Client: The target is chorismate mutase from Actinomycetes: MFVPTSAIPTTTSSAANMVTTSTGPDEHIADLRDHINDIDTQLVDLWRQRAALSKEIGTTRVAAGGTRLVLSREREILQHFSTELGEDGTQLALLLLRAGRGKL

The starting nanobody, numbered sequentially, is: QVQLQESGGGLVQAGGSLRLSCAASGSTSSIVLVGWYRQAPGKLRELVAAIYSDGDIIYADSVKGRFTISRDNAKNTVYLQMNSLKAEDTAVYYCNAGSVKHGKLNEYWGQGTQVTVSS

Modelled complex:
Amino acid sequence: MFVPTSAIPTTTSSAANMVTTSTGPDEHIADLRDHINDIDTQLVDLWRQRAALSKEIGTTRVAAGGTRLVLSREREILQHFSTELGEDGTQLALLLLRAGRGKL
Amino acid sequence: QVQLQESGGGLVQAGGSLRLSCAASGSTSSIVLVGWYRQAPGKLRELVAAIYSDGDIIYADSVKGRFTISRDNAKNTVYLQMNSLKAEDTAVYYCNAGSVKHGKLNEYWGQGTQVTVSS
């Protein structure tokens, strides 16, 4: 629950507030914030799923005698995110790769 | 453009230590990872250790506890401290840097420095 009540007596919804015609921008902002919260939840879930898959790949590769292949994959991921999101993508990819390595 | 210069290799007795240096010059601010690799005669090149721009570090299992990678940002230099050296560590050691600029990853290699561990 973020600052959904960002502005003012936000949706405290007293009866008086319910009958006002103050709808519009505040309701739209609240709706947008609800959608962002849903997206944030999905991002966290995807982050956790990605980290778990990366860890499973790592253990599988070690069992098979792996490994320089790990850094070539990490470079591909850095390239992909950097291409799609620029410098922010590079930083995001570094965080995702660290999460996938697991032991810190 | 990034240029890498390795130094610090040589002959050392088993159980001894060496410190390798990889000095980077040129457009070094875009480097996101630096790795040490090694290649023994007749074998494939293998990763030894790497350090990322965020400070995270990885090691090959064969060197964990014996080798330490570190960085001096003021000198644009990455070090590999190699302790408790074994004959199996004999190889040419190469420095590698990954750099991201304008959304493209570029890879750079040094010329290599020989490490020979005698018994």
């Amino acid at each position: 629950m973020f600052v959904p009540t960002s502005a003012i007596p936000t949706t405290t919804s007293s009866a008086a507030n319910m009958v006002t015609t103050s709808t519009g921008p505040d309701e739209h902002i609240a709706d947008l914030r609800d959608h962002i919260n849903d997206i944030d939840t999905q991002l966290v879930d995807l982050w956790r799923q990605r980290a778990a898959l990366s860890k499973e790949i790592g253990t599988t590769r070690v069992a098979a005698g792996g490994t320089r292949l790990v850094l070539s994959r990490e470079r591909e991921i850095l390239q992909h995110f950097s291409t799609e999101l620029g410098e922010d993508g590079t930083q995001l990819a570094l965080l995702l790769l660290r999460a996938g390595r697991g032991k810190l | 453009q990034v240029q890498l210069q390795e130094s610090g290799g040589g002959l050392v007795q088993a159980g001894g230590s060496l410190r390798l240096s990889c000095a980077a010059s040129g457009s070094t601010s875009s480097i996101v990872l630096v790795g040490w690799y090694r290649q023994a005669p007749g074998k494939l090149r293998e990763l030894v250790a790497a350090i990322y721009s965020d400070g995270d570090i990885i090691y090959a299992d064969s060197v964990k506890g014996r080798f330490t990678i570190s960085r001096d940002n003021a000198k644009n230099t990455v070090y590999l401290q190699m302790n408790s050296l074994k004959a199996e560590d004999t190889a040419v050691y190469y420095c590698n840097a990954g750099s991201v600029k304008h959304g493209k990853l570029n890879e750079y290699w040094g010329q290599g420095t020989q490490v020979t561990v005698s018994s």

Consultant: Every structure and binding change here comes from prediction, with nothing measured at the bench.

Client: With p.Tyr52Met in CDR2, does the binder become less sticky?

Consultant: No, it is predicted to be about equally sticky. Tyr52 hydrogen-bonds to target Glu74 and Arg101 and rests against the latter. Methionine gives that up but lies against target Leu94, which may compensate. The starting design remains the incumbent.

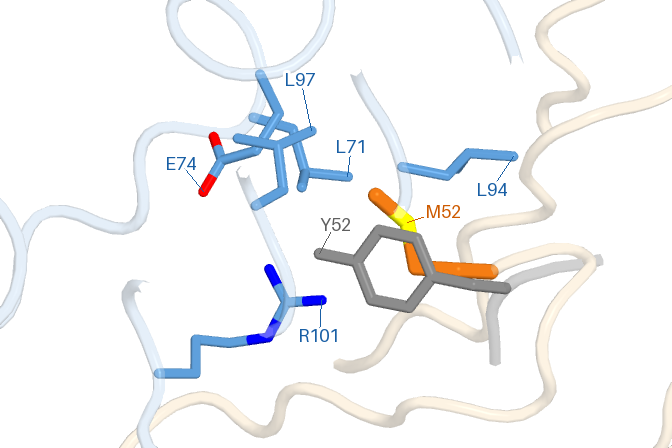
The swap p.Tyr52Met near target Glu74, Leu94 and Arg101, with the old side chain gray, the new orange and the target blue. Here and below, any dashes link polar atoms that lie close in one sampled model; the text counts only contacts that most of the models share.

Client: Does p.Asp56Gly with p.Glu107Lys reduce binding?

Consultant: Yes, predicted binding falls, and no reliable pose emerges. Asp56 in CDR2 and Glu107 in CDR3 form salt bridges with target Arg101 and Arg75, respectively. Removing one negative charge and reversing the other probably suits these arginines poorly.

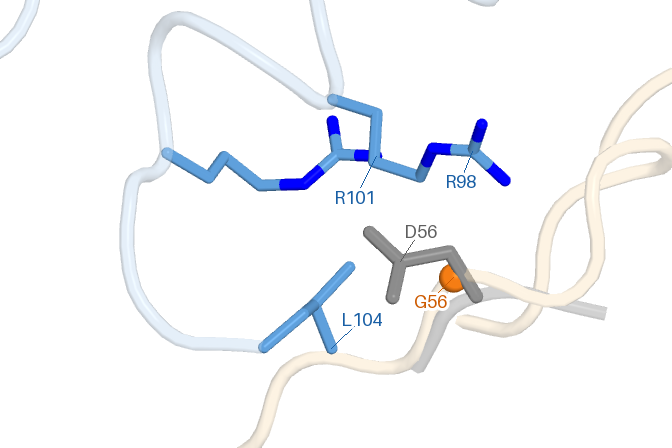
The swap p.Asp56Gly, overlaid on the earlier pose, near target Arg98 and Arg101.

Client: Up, down or flat: binding after p.Tyr52Met with p.Asn96Gly?

Consultant: Down in the prediction, with the pose uncertain. Methionine alone is tolerated, so suspicion falls on CDR3's Asn96. Glycine cannot make its hydrogen bond to target Arg75 and may also loosen the loop.

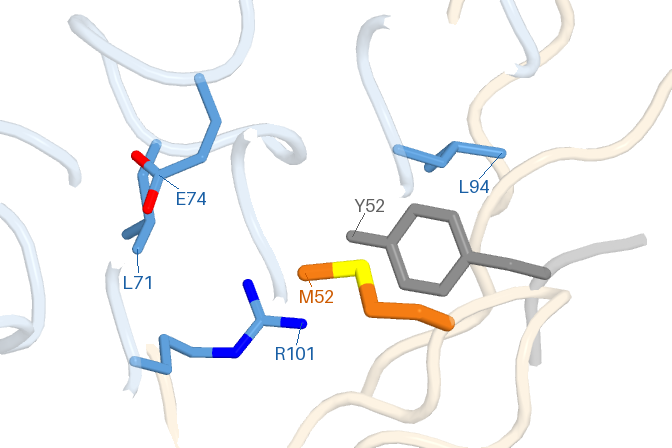
The swap p.Tyr52Met among target Leu71, Glu74, Leu94 and Arg101.

Client: Should p.Val32Thr with p.Gly103Tyr count as a gain of binding?

Consultant: No, it is a predicted loss, without a dependable pose. Val32 in CDR1 grazes target Leu78, Thr90 and Leu94, while the backbone of CDR3's Gly103 hydrogen-bonds to target Gln79 and Thr83. Added polarity at the first or bulk at the second could be responsible.

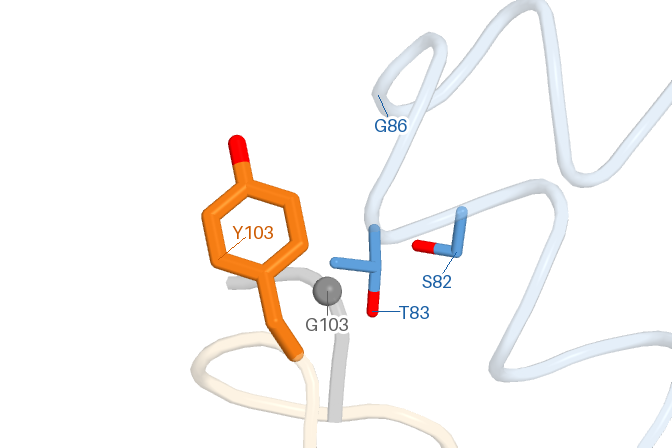
The swap p.Gly103Tyr near target Ser82 and Thr83.

Client: How does p.Val100Ala with p.Leu105Phe, both in CDR3, stack up against the incumbent?

Consultant: Behind it in predicted binding, with no convincing placement. Val100 only brushes target Ser82 and Thr90, whereas Leu105 nestles against target Arg75, Leu78 and Gln79. Alanine offers less reach, and a rigid ring may fit less well than leucine.

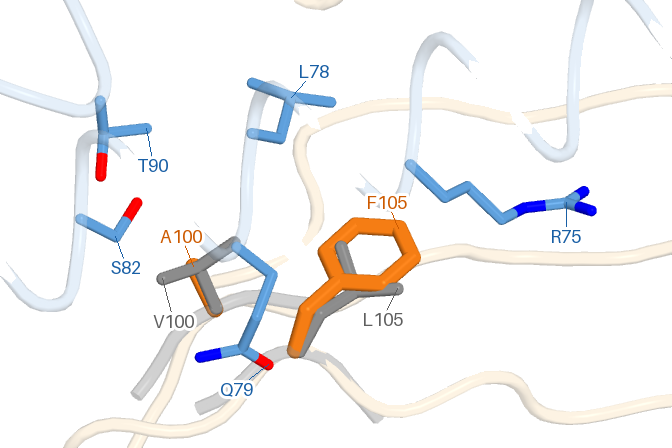
The swaps p.Leu105Phe and p.Val100Ala, overlaid on the earlier pose, near target Arg75, Leu78, Gln79 and Ser82.

Client: With p.Tyr52Arg and p.Gly103Leu, does the binder become less sticky?

Consultant: Yes, it is modelled as less sticky, and its pose is unclear. Arginine brings positive charge to where Tyr52 meets target Arg101, and leucine may disturb Gly103's backbone bonds. Either could hurt.

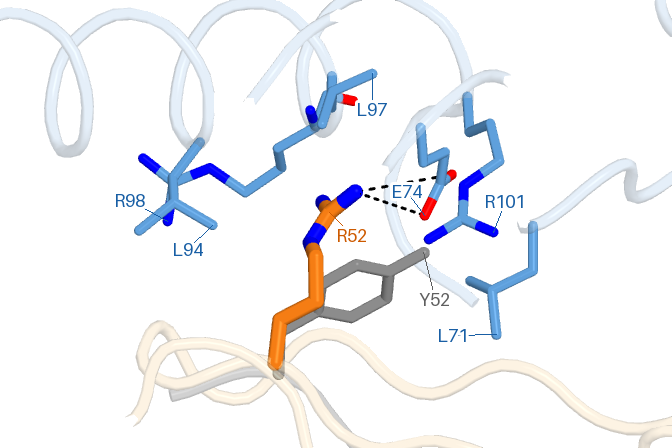
The swap p.Tyr52Arg near target Glu74, Arg98 and Arg101.

Client: Does p.Tyr52Glu with p.Asp56Gln reduce binding?

Consultant: Yes, the computed binding drops, with no trustworthy pose. Glutamate might be repelled by target Glu74, Tyr52's hydrogen-bond partner, and neutral glutamine cannot keep Asp56's salt bridge to target Arg101.

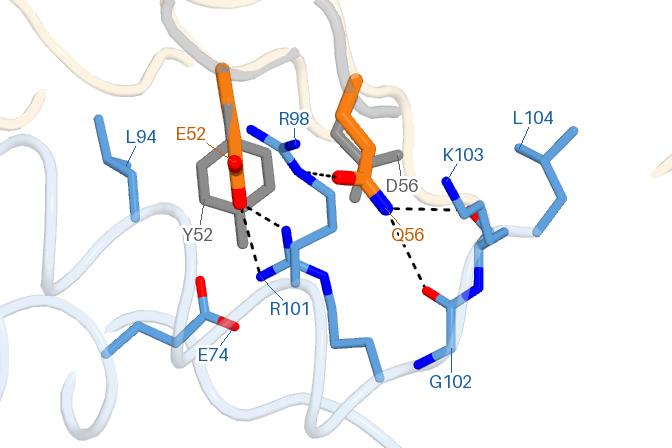
The swaps p.Tyr52Glu and p.Asp56Gln near target Glu74, Arg98 and Arg101.

Client: Up, down or flat after p.Tyr52Trp with p.Asp56Gln?

Consultant: Predicted down, again with the pose unresolved. Tryptophan is aromatic but larger than tyrosine and lacks its hydroxyl. Every variant so far that neutralizes Asp56 loses, which hints that its charge matters, although it never changes alone.

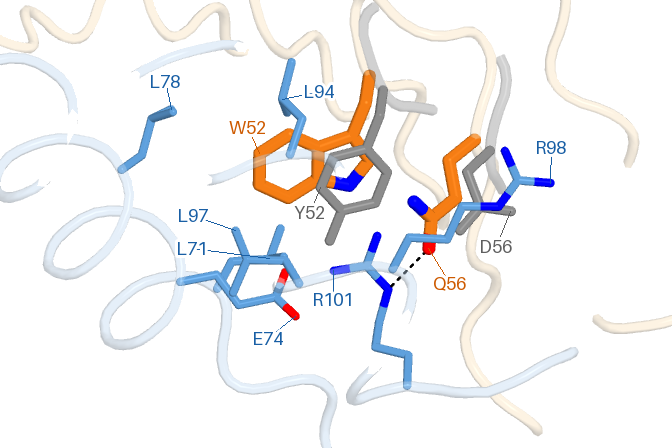
The swaps p.Tyr52Trp and p.Asp56Gln near target Glu74, Leu94, Arg98 and Arg101.

Client: Is p.Asp54Asn with p.Val100Leu a gain-of-binding variant?

Consultant: Yes, it gains predicted binding and becomes the incumbent. In CDR2, Asn54 trades a salt bridge with target Arg98 for contact with target Leu94, and binder Asp56 takes over that bridge. Leu100 reaches further than valine, settling against target Leu78, Gln79, Ser82 and Thr90. Fuller packing plausibly helps, but the round cannot divide the credit.

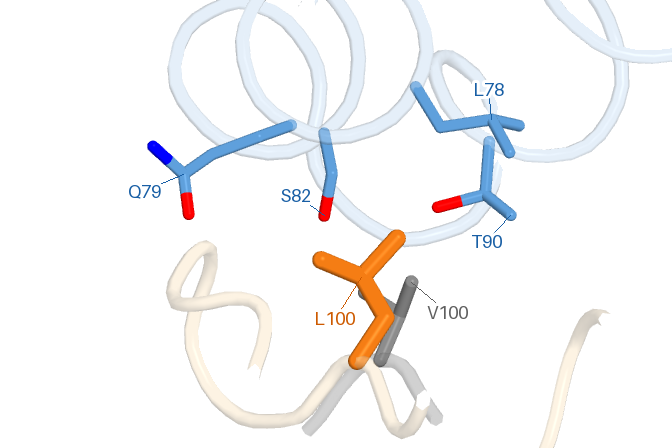
The swap p.Val100Leu against target Leu78, Gln79, Ser82 and Thr90.

Client: How does p.Ser53Gln in CDR2 compare with the incumbent?

Consultant: Roughly level in the prediction, so it is not kept. Serine skims target Leu94, while glutamine reaches a hydrogen bond with target Gln91. That bond may merely replace bonds to water.

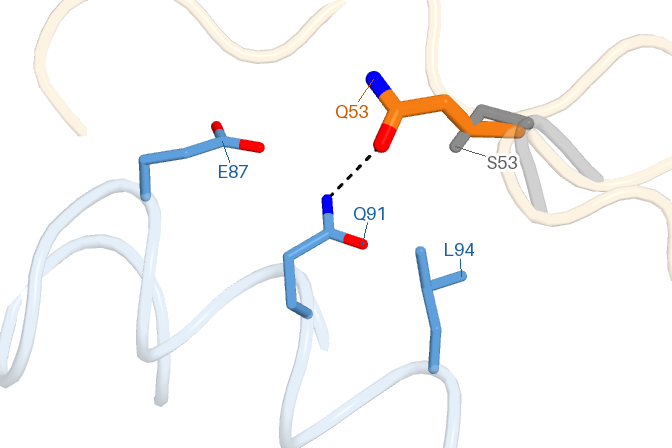
The swap p.Ser53Gln near target Gln91 and Leu94.

Client: With p.Asn54Asp and p.Leu100Ile, does the binder become less sticky?

Consultant: Yes, far less sticky by prediction. Asp54 reclaims target Arg98, but leaves target Leu94, and binder Asp56 loses its bridge to that arginine. Ile100 keeps only target Leu78 from leucine's contacts. Branching close to the backbone may fit poorly here, though either swap could contribute.

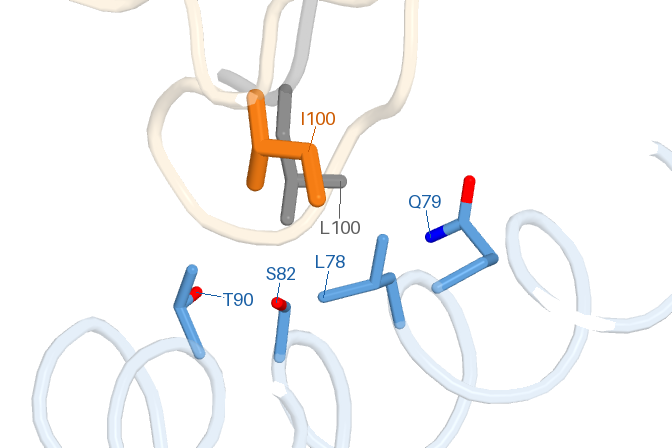
The swap p.Leu100Ile near target Leu78, Gln79, Ser82 and Thr90.

Client: Does p.Tyr52Lys with p.Asn54Leu reduce binding?

Consultant: Yes, sharply in the prediction, leaving no credible pose. Both original residues lie against target Leu94, and Tyr52 also bonds to target Glu74 and Arg101. Lysine may be repelled by that arginine, while leucine's own effect stays unknown.

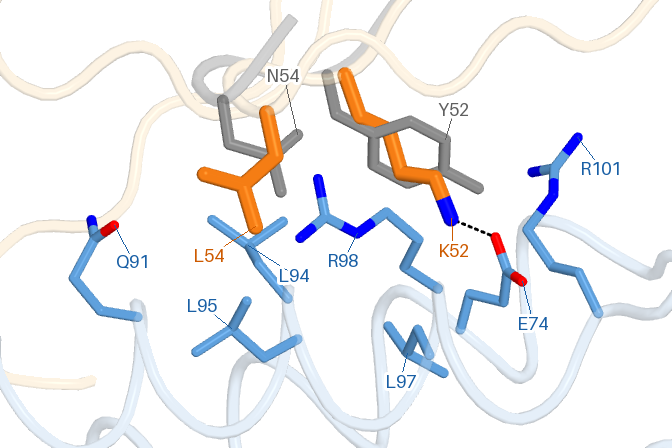
The swaps p.Tyr52Lys and p.Asn54Leu near target Glu74, Leu94, Arg98 and Arg101.

Client: Up, down or flat after p.Ile58Thr in CDR2?

Consultant: Predicted flat, so isoleucine stays. It touches target Leu69 and Arg101, and the smaller threonine keeps only Leu69. The extra contact seems dispensable.

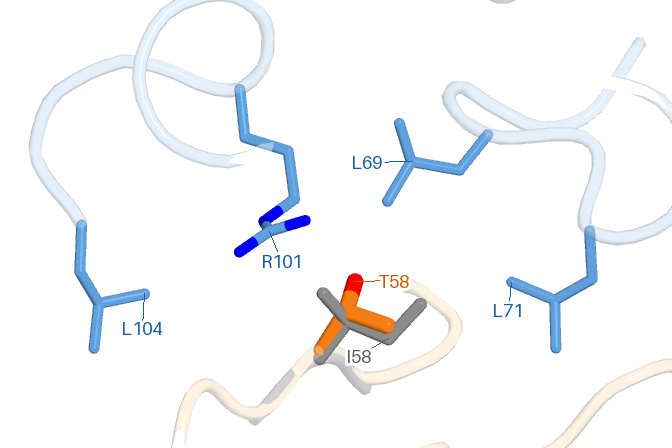
The swap p.Ile58Thr near target Leu69 and Arg101.

Client: Should p.Gly98Ser in CDR3 count as a gain?

Consultant: Yes, it gains computed binding and is the new incumbent. Glycine has no lasting target contact, whereas serine hydrogen-bonds to target Arg75, and binder Glu107 now also rests against that arginine. A small hydroxyl seems to complete the polar group around it, even though binder Tyr52 loses its bond to target Arg101.

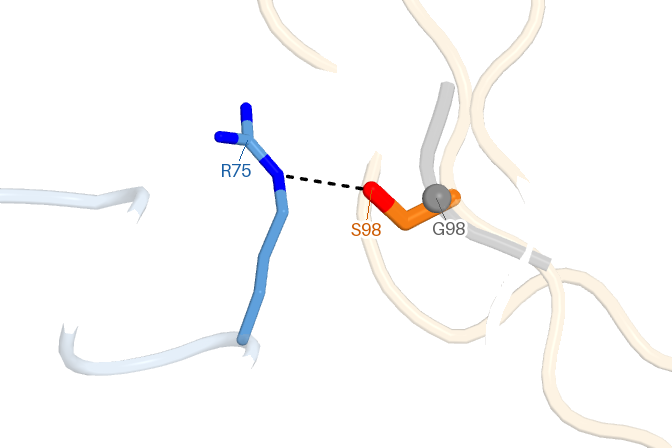
The swap p.Gly98Ser beside target Arg75.

Client: How does p.Asn54Ser with p.Leu105Asp stack up?

Consultant: Behind the incumbent in predicted binding. Ser54 only grazes target Leu94 and Arg98, and Asp105 gives up leucine's hold on target Arg75 and Gln79. Binder Asn96 and framework Tyr37 also lose their bonds to Arg75. Thinner packing may explain it, but neither swap is isolated.

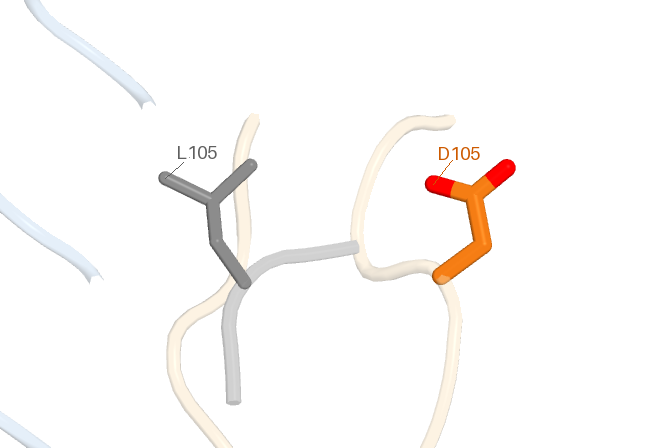
The swap p.Leu105Asp, with the old binder overlaid on the new pose and no target residue near enough to draw.

Client: With p.Gly103Thr, does the binder become less sticky?

Consultant: Yes, less sticky in the model. Glycine's backbone bonds to target Thr83. Threonine's bonds to target Gln79 instead, and the residue adds contact with target Ser82 and Thr83. These contacts do not explain the loss.

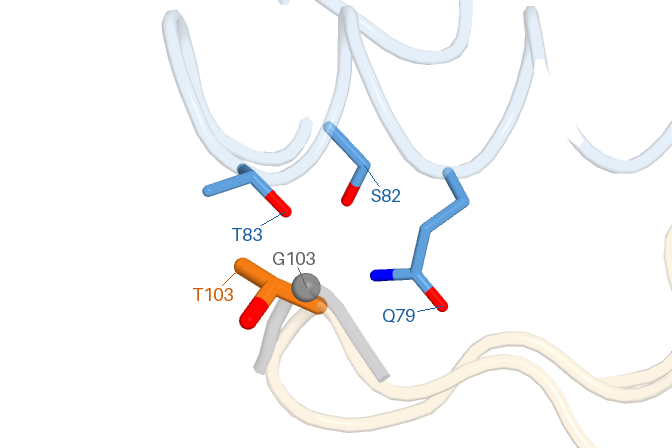
The swap p.Gly103Thr near target Gln79, Ser82 and Thr83.

Client: Does p.Leu100Asp reduce binding?

Consultant: Yes, predicted binding declines. Aspartate hydrogen-bonds to target Ser82 and Thr90 but forfeits leucine's packing, including that on target Leu78. Binder Asn96 and Ser98 also release target Arg75. This site apparently prefers nonpolar bulk to a charge.

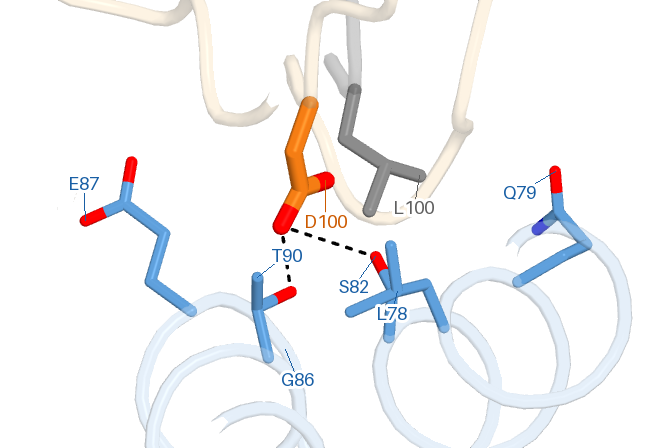
The swap p.Leu100Asp near target Leu78, Ser82 and Thr90.

Client: Up, down or flat after p.Gly103Asp with p.Leu105Asp?

Consultant: Flat in the prediction, and neither is kept. Both positions lose steady contact with the target, while binder Tyr52 gains contact with target Glu74 and regains its bond to target Arg101. That may compensate, but similar gains accompany the earlier p.Leu105Asp loss, so the contacts leave this unexplained. Leu105 is evidently not always required.

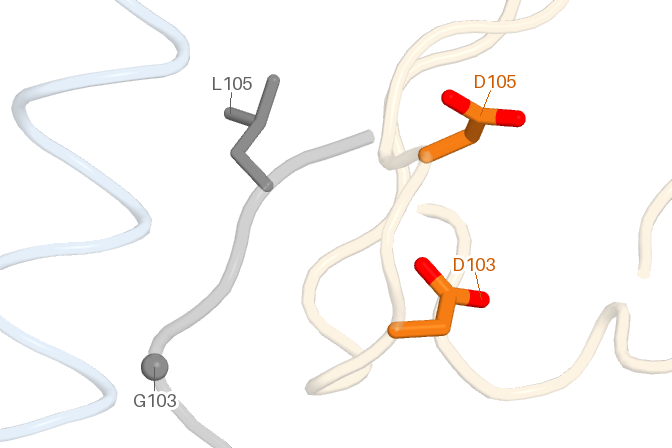
The swaps p.Leu105Asp and p.Gly103Asp, with the old binder overlaid on the new pose and no target residue near enough to draw.

Client: Is p.Leu33Ile with p.Ser53Leu a gain-of-binding variant?

Consultant: Yes, it gains predicted binding and takes over as incumbent. In CDR1, Leu33 only brushes target Leu71 and Arg75, whereas isoleucine sits against target Leu78. Leu53 turns serine's glancing touch on target Leu94 into real packing, and binder Tyr52 recovers its bond to target Arg101. Covering the target's leucines probably helps, though neither swap is tested alone.

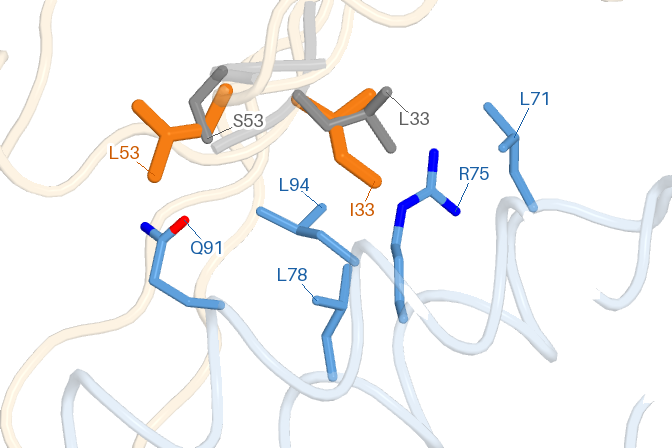
The swaps p.Leu33Ile and p.Ser53Leu near target Leu71, Arg75, Leu78 and Leu94.

Client: Which design is best overall?

Consultant: That one, carrying p.Leu33Ile, p.Ser53Leu, p.Asp54Asn, p.Gly98Ser and p.Val100Leu. Its predicted binding is far better than the start's, with moderate confidence in the interface. Its sequence is: QVQLQESGGGLVQAGGSLRLSCAASGSTSSIVIVGWYRQAPGKLRELVAAIYLNGDIIYADSVKGRFTISRDNAKNTVYLQMNSLKAEDTAVYYCNASSLKHGKLNEYWGQGTQVTVSS

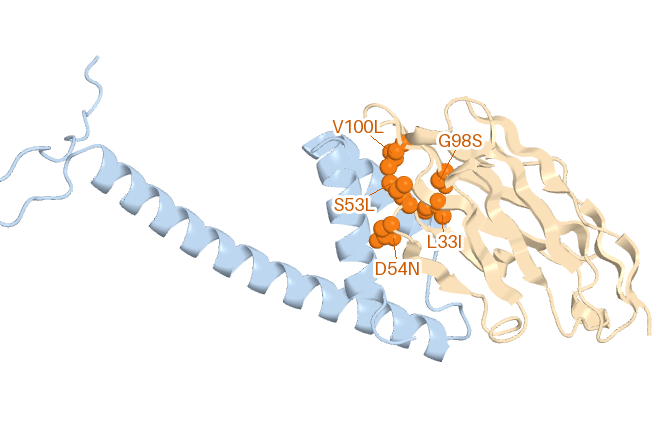
The final complex, with the target pale blue, the binder pale orange and the changed side chains as orange spheres.

Client: What does this target want from a binder?

Consultant: The predictions favor nonpolar cover for its helical leucines and polar partners for its arginines. Binder Ile33 and Leu100 cover target Leu78, while binder Tyr52, Leu53 and Asn54 gather on target Leu94. Target Arg75 takes hydrogen bonds from binder Tyr37, Asn96 and Ser98, plus a salt bridge from Glu107. Target Arg98 and Arg101 pair with the acidic binder Asp56.

On the binder, position 52 suits tyrosine or methionine, 58 tolerates threonine, and glycine at 103 and leucine at 105 remain reasonable defaults. The predictions disfavor aspartate at 100 and threonine at 103. With less certainty, because those swaps come in pairs, they also warn against a charge at 52, isoleucine at 100, glycine at 96 and removing the acids at 56 and 107.